Designing a nanobody against the chaperone NapD

The target is NapD from Rhodocyclales: MNTTASEAISISSLIVGAQPAKAAAVRASLGTLAGVEVHAVTEDGRMIVTVEAASDDATVQAFETIRRLPGVLSAAMVYHRYESDPDGEV

The starting nanobody is: QVQLVESGGGLVQAGGSLRLSCAASGSPIENYAIGWYRQAPGKQRELVAAIFIGDITFYADSVKGRFTLSRDNAKNTVYLQMNSLKPEDTAVYYCNVIGSGSYWGQGTQVTVSS

Computed backbone of the complex, before any changes:
């Protein structure tokens, strides 16, 4: 029996490229975004970032926000998976 | 849900090599973004290598050129080949699905002596 609300959670991994000189500022900005976590940062400004969101629309909004952050040169989604509880029933 | 178990750690001299294994059960490992993390005493856990869908790979600066990821789908296992090991590589190594939250296995200890 499933007692959890019917809610799909998307987990996505991004490779984010930032200007190296702005990597610390970009990381700080990413840290302010709900559901966004930075897992690694390289000296050349690449970052492994995960986005957890409740819907595809929310994922797209987070991705667009990330792409527009000052100092971000690129963002590419390299992994996407639903981590849902039981099938959604509305 | 996929279950992951780390193995292959040990004691090795500086300059030596080890191969770590991340064996999966419950689901095909090729469907997941798998990261190798390490934690040395007194330090935060850090992602050192990752393999994504389509064999896209990532390596942290500290290990690039020395560590190599591979995946054997028939054995449902991701390998981390660690060459030219340095004492600063000493840590407990963990594999996990990137972004999956707080569940970590026991890890596998790697100790590199000078």
């Amino acid at each position: 029996m499933n007692t959890t609300a019917s809610e799909a959670i998307s987990i996505s991994s991004l490779i984010v490229g930032a200007q190296p000189a702005k990597a610390a500022a970009v990381r700080a900005s990413l840290g302010t975004l709900a559901g966004v976590e930075v897992h690694a940062v390289t000296e050349d400004g690449r970052m492994i970032v995960t986005v957890e969101a409740a819907s595809d629309d929310a994922t797209v909004q987070a991705f667009e926000t990330i792409r527009r952050l000052p100092g971000v040169l690129s963002a590419a989604m390299v992994y996407h998976r639903y981590e849902s509880d039981p099938d959604g029933e509305v | 849900q996929v279950q992951l178990v780390e193995s292959g750690g040990g004691l090795v001299q500086a300059g030596g090599s080890l191969r770590l294994s991340c064996a999966a059960s419950g689901s095909p490992i090729e469907n997941y973004a798998i990261g190798w993390y390490r934690q040395a005493p007194g330090k935060q856990r850090e992602l050192v290598a990752a393999i994504f869908i389509g064999d896209i790979t990532f390596y942290a600066d500290s290990v690039k050129g020395r560590f190599t990821l591979s995946r054997d789908n028939a054995k449902n296992t991701v390998y981390l080949q660690m060459n030219s090991l340095k004492p600063e590589d000493t840590a407990v190594y963990y594999c996990n699905v990137i972004g999956s939250g707080s569940y970590w296995g026991q890890g596998t200890q790697v100790t590199v002596s000078s």

The site lies mainly on the target's strands, where hydrophobic I11, I15, I48, V78 and Y79 sit among polar residues such as S13, H39, T42, E52 and R81. Both chains are numbered sequentially, without antibody conventions. All structures and binding outcomes here are computed, not measured. Each mutant is compared with the parent sequence, the best design up to that point.

Taken on its own, F58H in CDR2 appears to disfavor binding strongly in the model. The parent's F58 rests against target A40, T42 and I48, whereas the mutant has no reliable bound structure. Histidine keeps a ring but is smaller and more polar, probably a poor match for this largely nonpolar patch.

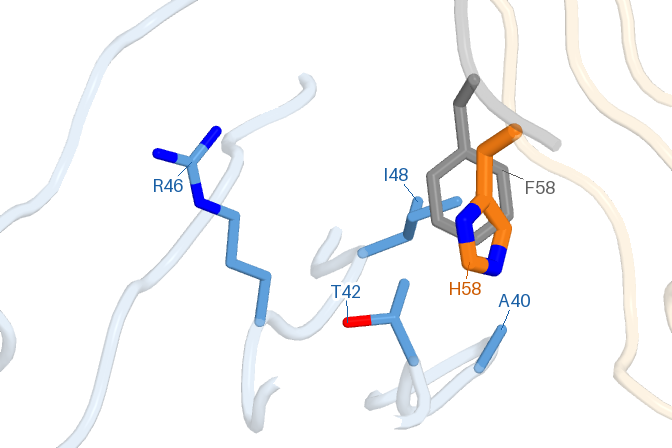
F58H beside target A40, T42 and I48, with the old side chain gray, the new one orange and target residues blue. Throughout, dashed lines are the polar contacts of just the one model drawn; the description keeps to bonds found in a majority of the models.

Once Y32M is introduced in CDR1, the nanobody is predicted to bind more weakly. Y32 lies against target R81 and hydrogen-bonds to it, and the mutant cannot be placed with confidence. Methionine lacks both the hydroxyl and the flat ring, so either loss could matter.

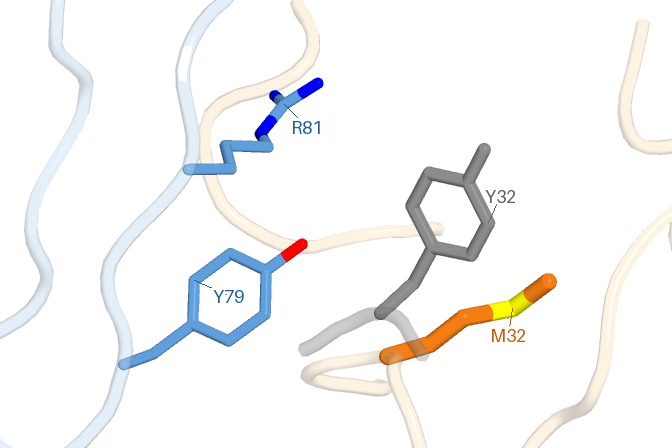
Y32M beside target Y79 and R81.

Should F52M and I56L be made in CDR2, recognition is expected to deteriorate sharply. F52 covers target S13, I48 and V78, while I56 only grazes target I15 and V78. No dependable complex emerges. Losing the well-seated ring is the likelier cause, though the mutations are not tested separately.

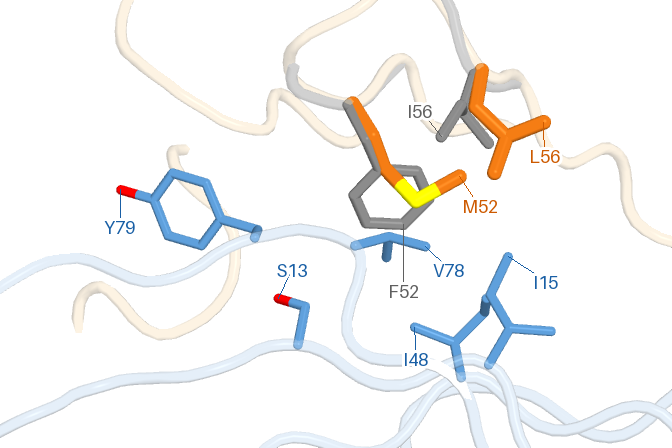
F52M and I56L laid onto the parent's pose, near target S13, I15, I48 and V78.

By itself, I53S in CDR2 is predicted to favor binding. Isoleucine leans on target Y79, whereas serine hydrogen-bonds to the backbone of target V78 through both its main chain and its hydroxyl. Binder N31 gains a backbone hydrogen bond to target Y79 and binder F52 reaches that ring, although binder Y37 loses its bond to target H39. The small polar residue seems to let the loop settle against the strand. I53S joins the parent sequence.

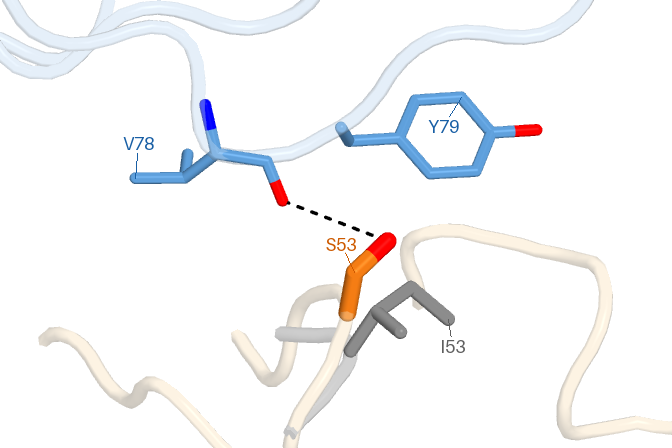
I53S beside target V78 and Y79.

With S53N and the CDR3 mutation S102K, predicted binding is neither tighter nor weaker. N53 keeps the main-chain bond to target V78 and trades the hydroxyl's bond for contact with target Y79, apparently an even exchange. Neither residue at 102 steadily touches the target. The parent is retained.

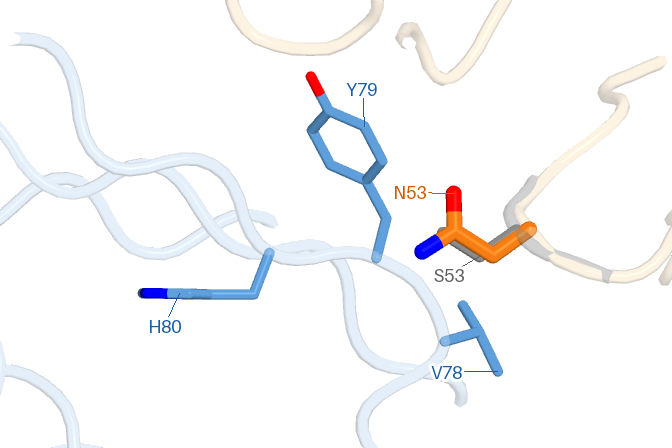
S53N beside target V78, Y79 and H80.

Should S53A and the CDR3 mutation G99L be made, modeled recognition deteriorates greatly. A53 loses serine's hydrogen bonds and merely brushes target V78. L99 meets target I11, which glycine hardly reaches, and binder S100 gains a bond to target E37. These gains may not repay the loss at 53, though leucine could carry its own cost.

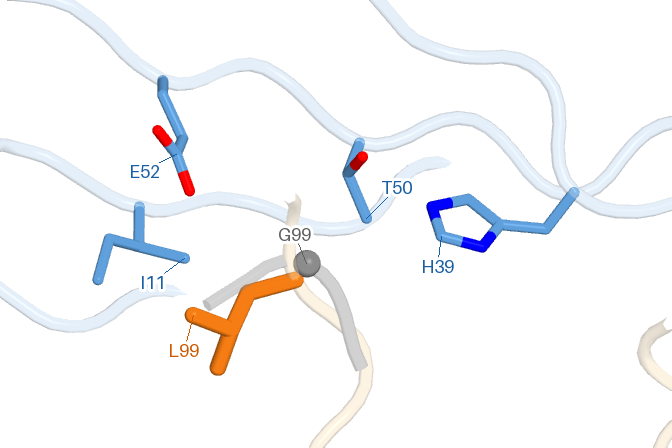
G99L among target I11, H39, T50 and E52.

Taken together, F52Y and I56R appear in the model to disfavor binding strongly. In the parent, F52 contacts target S13, I48, V78 and Y79, and I56 now rests on target V78. The mutant finds no convincing position. A hydroxyl or a charge could be costly to bury here, and either may be responsible.

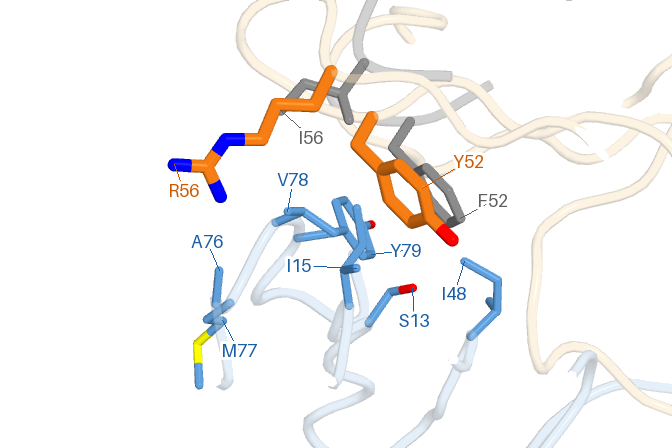
F52Y and I56R near target S13, I15, I48, V78 and Y79.

Once A33S in CDR1 and S53G are introduced, the nanobody becomes a much weaker predicted binder. The parent's A33 touches target Y79 and its S53 bonds to target V78, but the mutant's placement is uncertain. Serine adds polarity against the ring, while glycine removes a hydroxyl and may loosen CDR2.

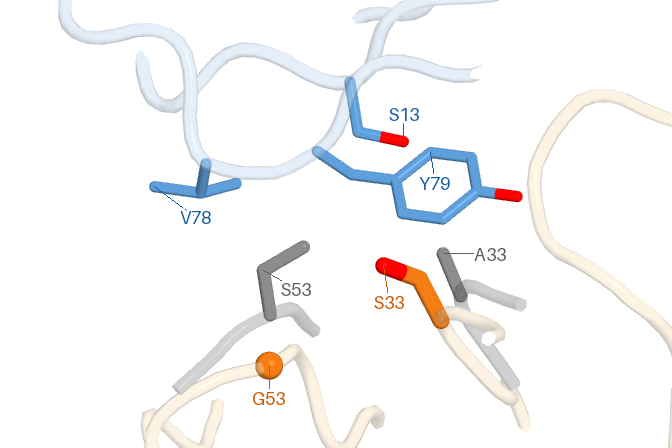
A33S and S53G near target S13, V78 and Y79.

Should F58M be made, recognition is expected to fall steeply. No trustworthy arrangement replaces the ring's fit against target A40, T42 and I48. Since methionine is nonpolar, hydrophobicity alone seems insufficient, and the patch probably needs a broad, rigid surface too.

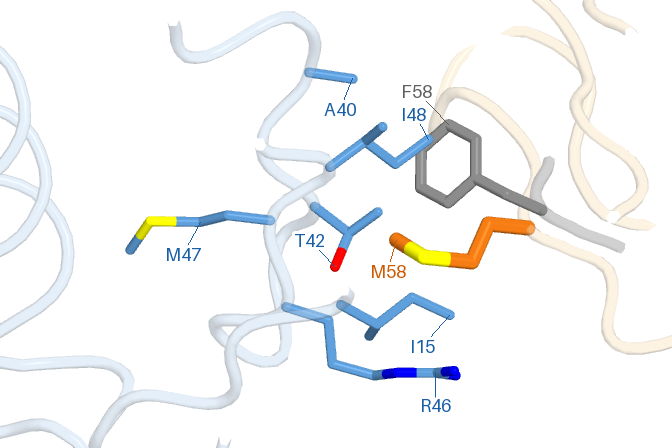
F58M beside target A40, T42, R46 and I48.

As a pair, S53Y and I56V are predicted to disfavor binding. Y53 keeps the main-chain bond to target V78 and touches target Y79, but serine's side-chain bond is gone and binder F52 loses contact with Y79. The shorter V56 only skims target V78. Crowding at 53 and thinner packing at 56 may both contribute.

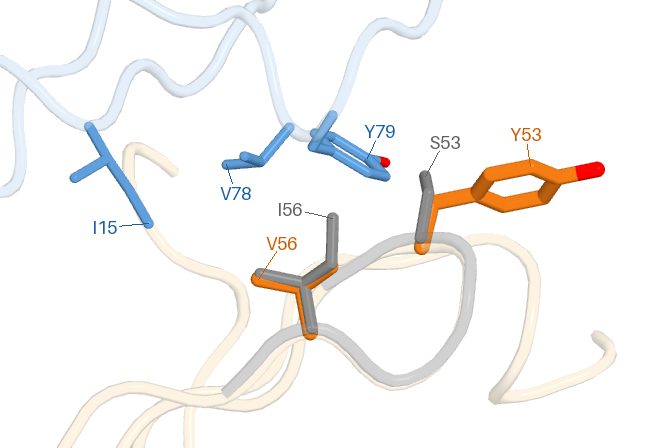
S53Y and I56V near target I15, V78 and Y79.

With S53M and G99I in place, the nanobody is a weaker binder in the model. M53 retains only the main-chain bond to target V78, and binder F52 again parts from target Y79. I99 gains contact with target I11, but this apparently does not compensate.

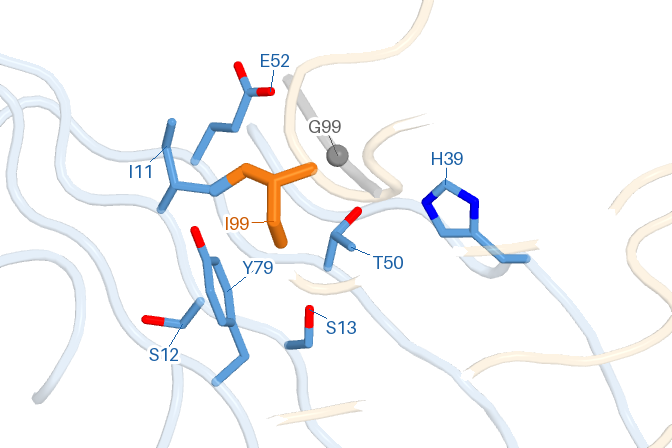
G99I among target I11, H39, T50 and E52.

Should I98L be made in CDR3, recognition is predicted to improve. Isoleucine lies against target H39, whereas leucine contacts target T50, and binder Y37 recovers its hydrogen bond to H39. Moving the branch point farther from the backbone may give the histidine room. I98L is carried forward.

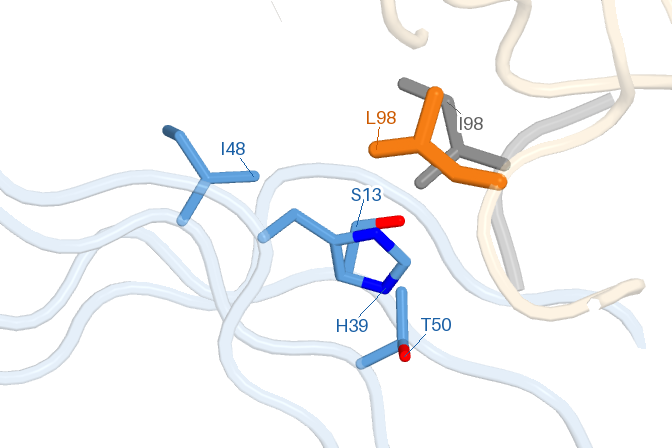
I98L near target H39, I48 and T50.

Taken together, G54R in CDR2 and G99Q appear to favor binding in the model. Position 54 makes no lasting contact before or after. Q99 settles against target I11, and binder S100 bonds to target E52 through backbone and side chain, while binder L98 leaves target T50. Leucine and isoleucine at 99 also reach I11, so glutamine's advantage may be a polar tip suited to the polar surroundings. Its share cannot be isolated, and both mutations enter the parent sequence.

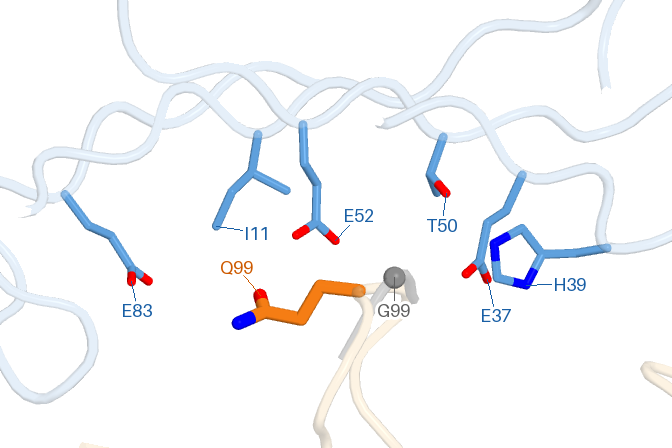
G99Q among target I11, H39, T50 and E52.

Once N31Y in CDR1 and S53H are introduced, predicted binding stays about the same. Y31 keeps the backbone bond to target Y79 and adds contact with target R81. H53 keeps the main-chain bond to target V78, touches target Y79 and bonds to the backbone of target H80. Serine's hydroxyl bond is lost, as is binder Q1's contact with target D87. Gains and losses seem to cancel, and the parent stands.

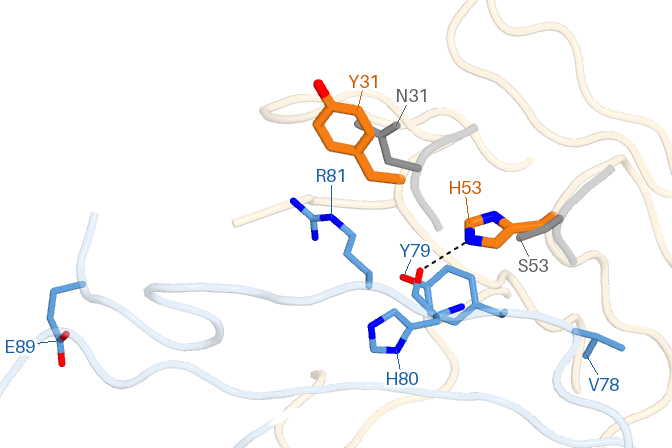
N31Y and S53H near target V78, Y79, H80 and R81.

Should F58K be made, recognition is expected to deteriorate severely, and no credible complex is obtained. Lysine replaces the ring on target A40, T42 and I48 with a flexible, charged chain near the likewise positive target R46. Like histidine and methionine, it presumably cannot supply a broad nonpolar face.

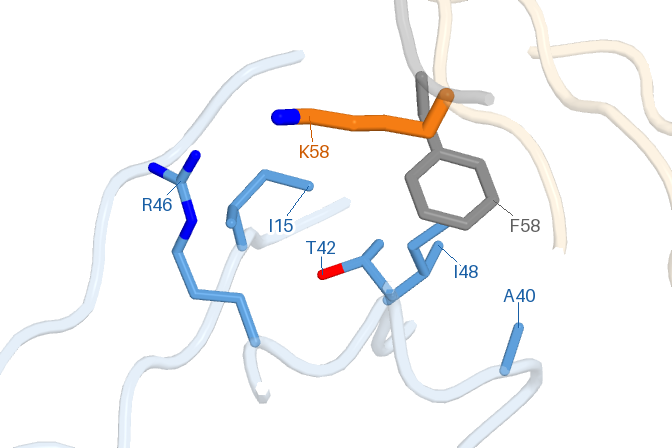
F58K beside target A40, T42, R46 and I48.

In combination, G26Y in CDR1 and S53N are predicted to be binding-neutral. Neither residue at 26 holds a steady contact, and binder Q1 loses touch with target D87. N53 again keeps the main-chain bond to target V78 and rests on target Y79, suggesting that asparagine can stand in for serine. Neither mutation is kept.

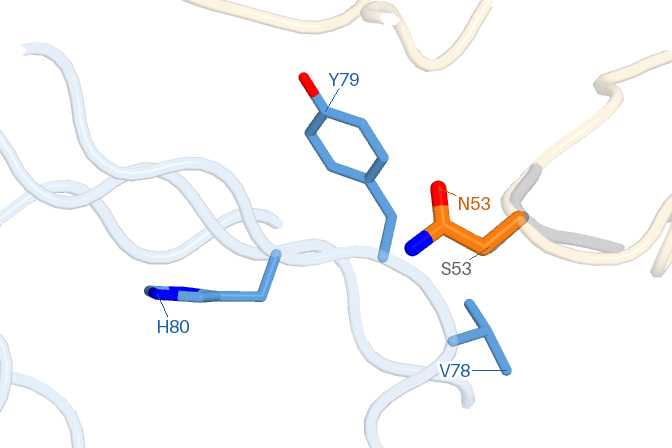
S53N beside target V78, Y79 and H80.

Once Y32F is introduced, the modeled binder is neither tighter nor weaker. In the current parent, Y32 lies against target R81 and bonds to target E89, whereas F32 only brushes target Y79 and R81. The contacts do not explain this tolerance, but comparison with Y32M in an earlier parent suggests that the ring matters more than the hydroxyl. Y32 stays.

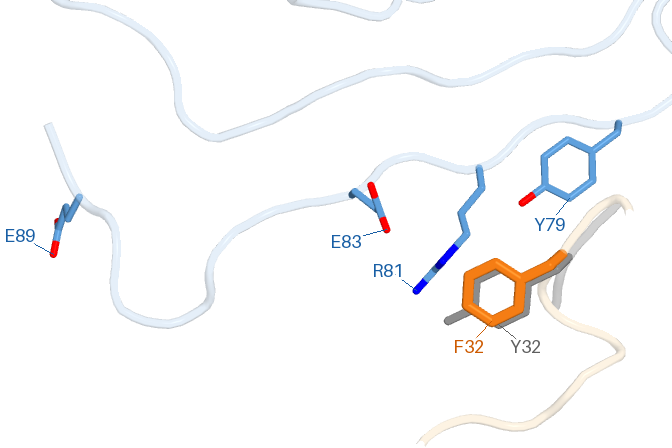
Y32F near target Y79, R81 and E89.

The best design carries I53S, G54R, I98L and G99Q. It has a confidently modeled interface and is predicted to bind far better than the starting nanobody.

Its sequence is: QVQLVESGGGLVQAGGSLRLSCAASGSPIENYAIGWYRQAPGKQRELVAAIFSRDITFYADSVKGRFTLSRDNAKNTVYLQMNSLKPEDTAVYYCNVLQSGSYWGQGTQVTVSS

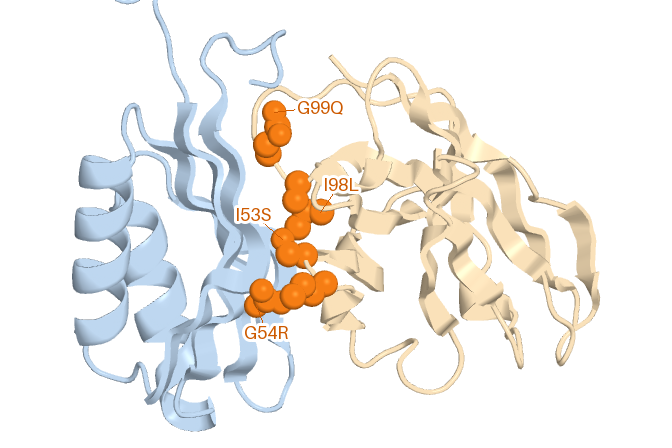
The final complex, with the target pale blue, the binder pale orange and side chains that differ from the start as orange spheres.

The predictions favor a nonpolar core, with binder F58 over target A40, T42 and I48, and binder F52 over target S13, I48, V78 and Y79. Binder L47, I56 and A33 complete this packing, and position 32 prefers an aromatic ring near target R81. At 53, the models favor serine bonding to the backbone of target V78, with asparagine and histidine apparently tolerated. In CDR3 they favor leucine at 98 and, with R54 present, glutamine at 99 against target I11, beside an S100 that bonds to target E52.

The clearest change to avoid is replacing F58 with a polar or flexible residue. Mutants that alter F52 and I56, or put a nonpolar or large residue such as methionine or tyrosine at 53, generally fare worse as well, as do those with alanine or glycine there. Most of these carry paired mutations, so the individual preferences are less certain.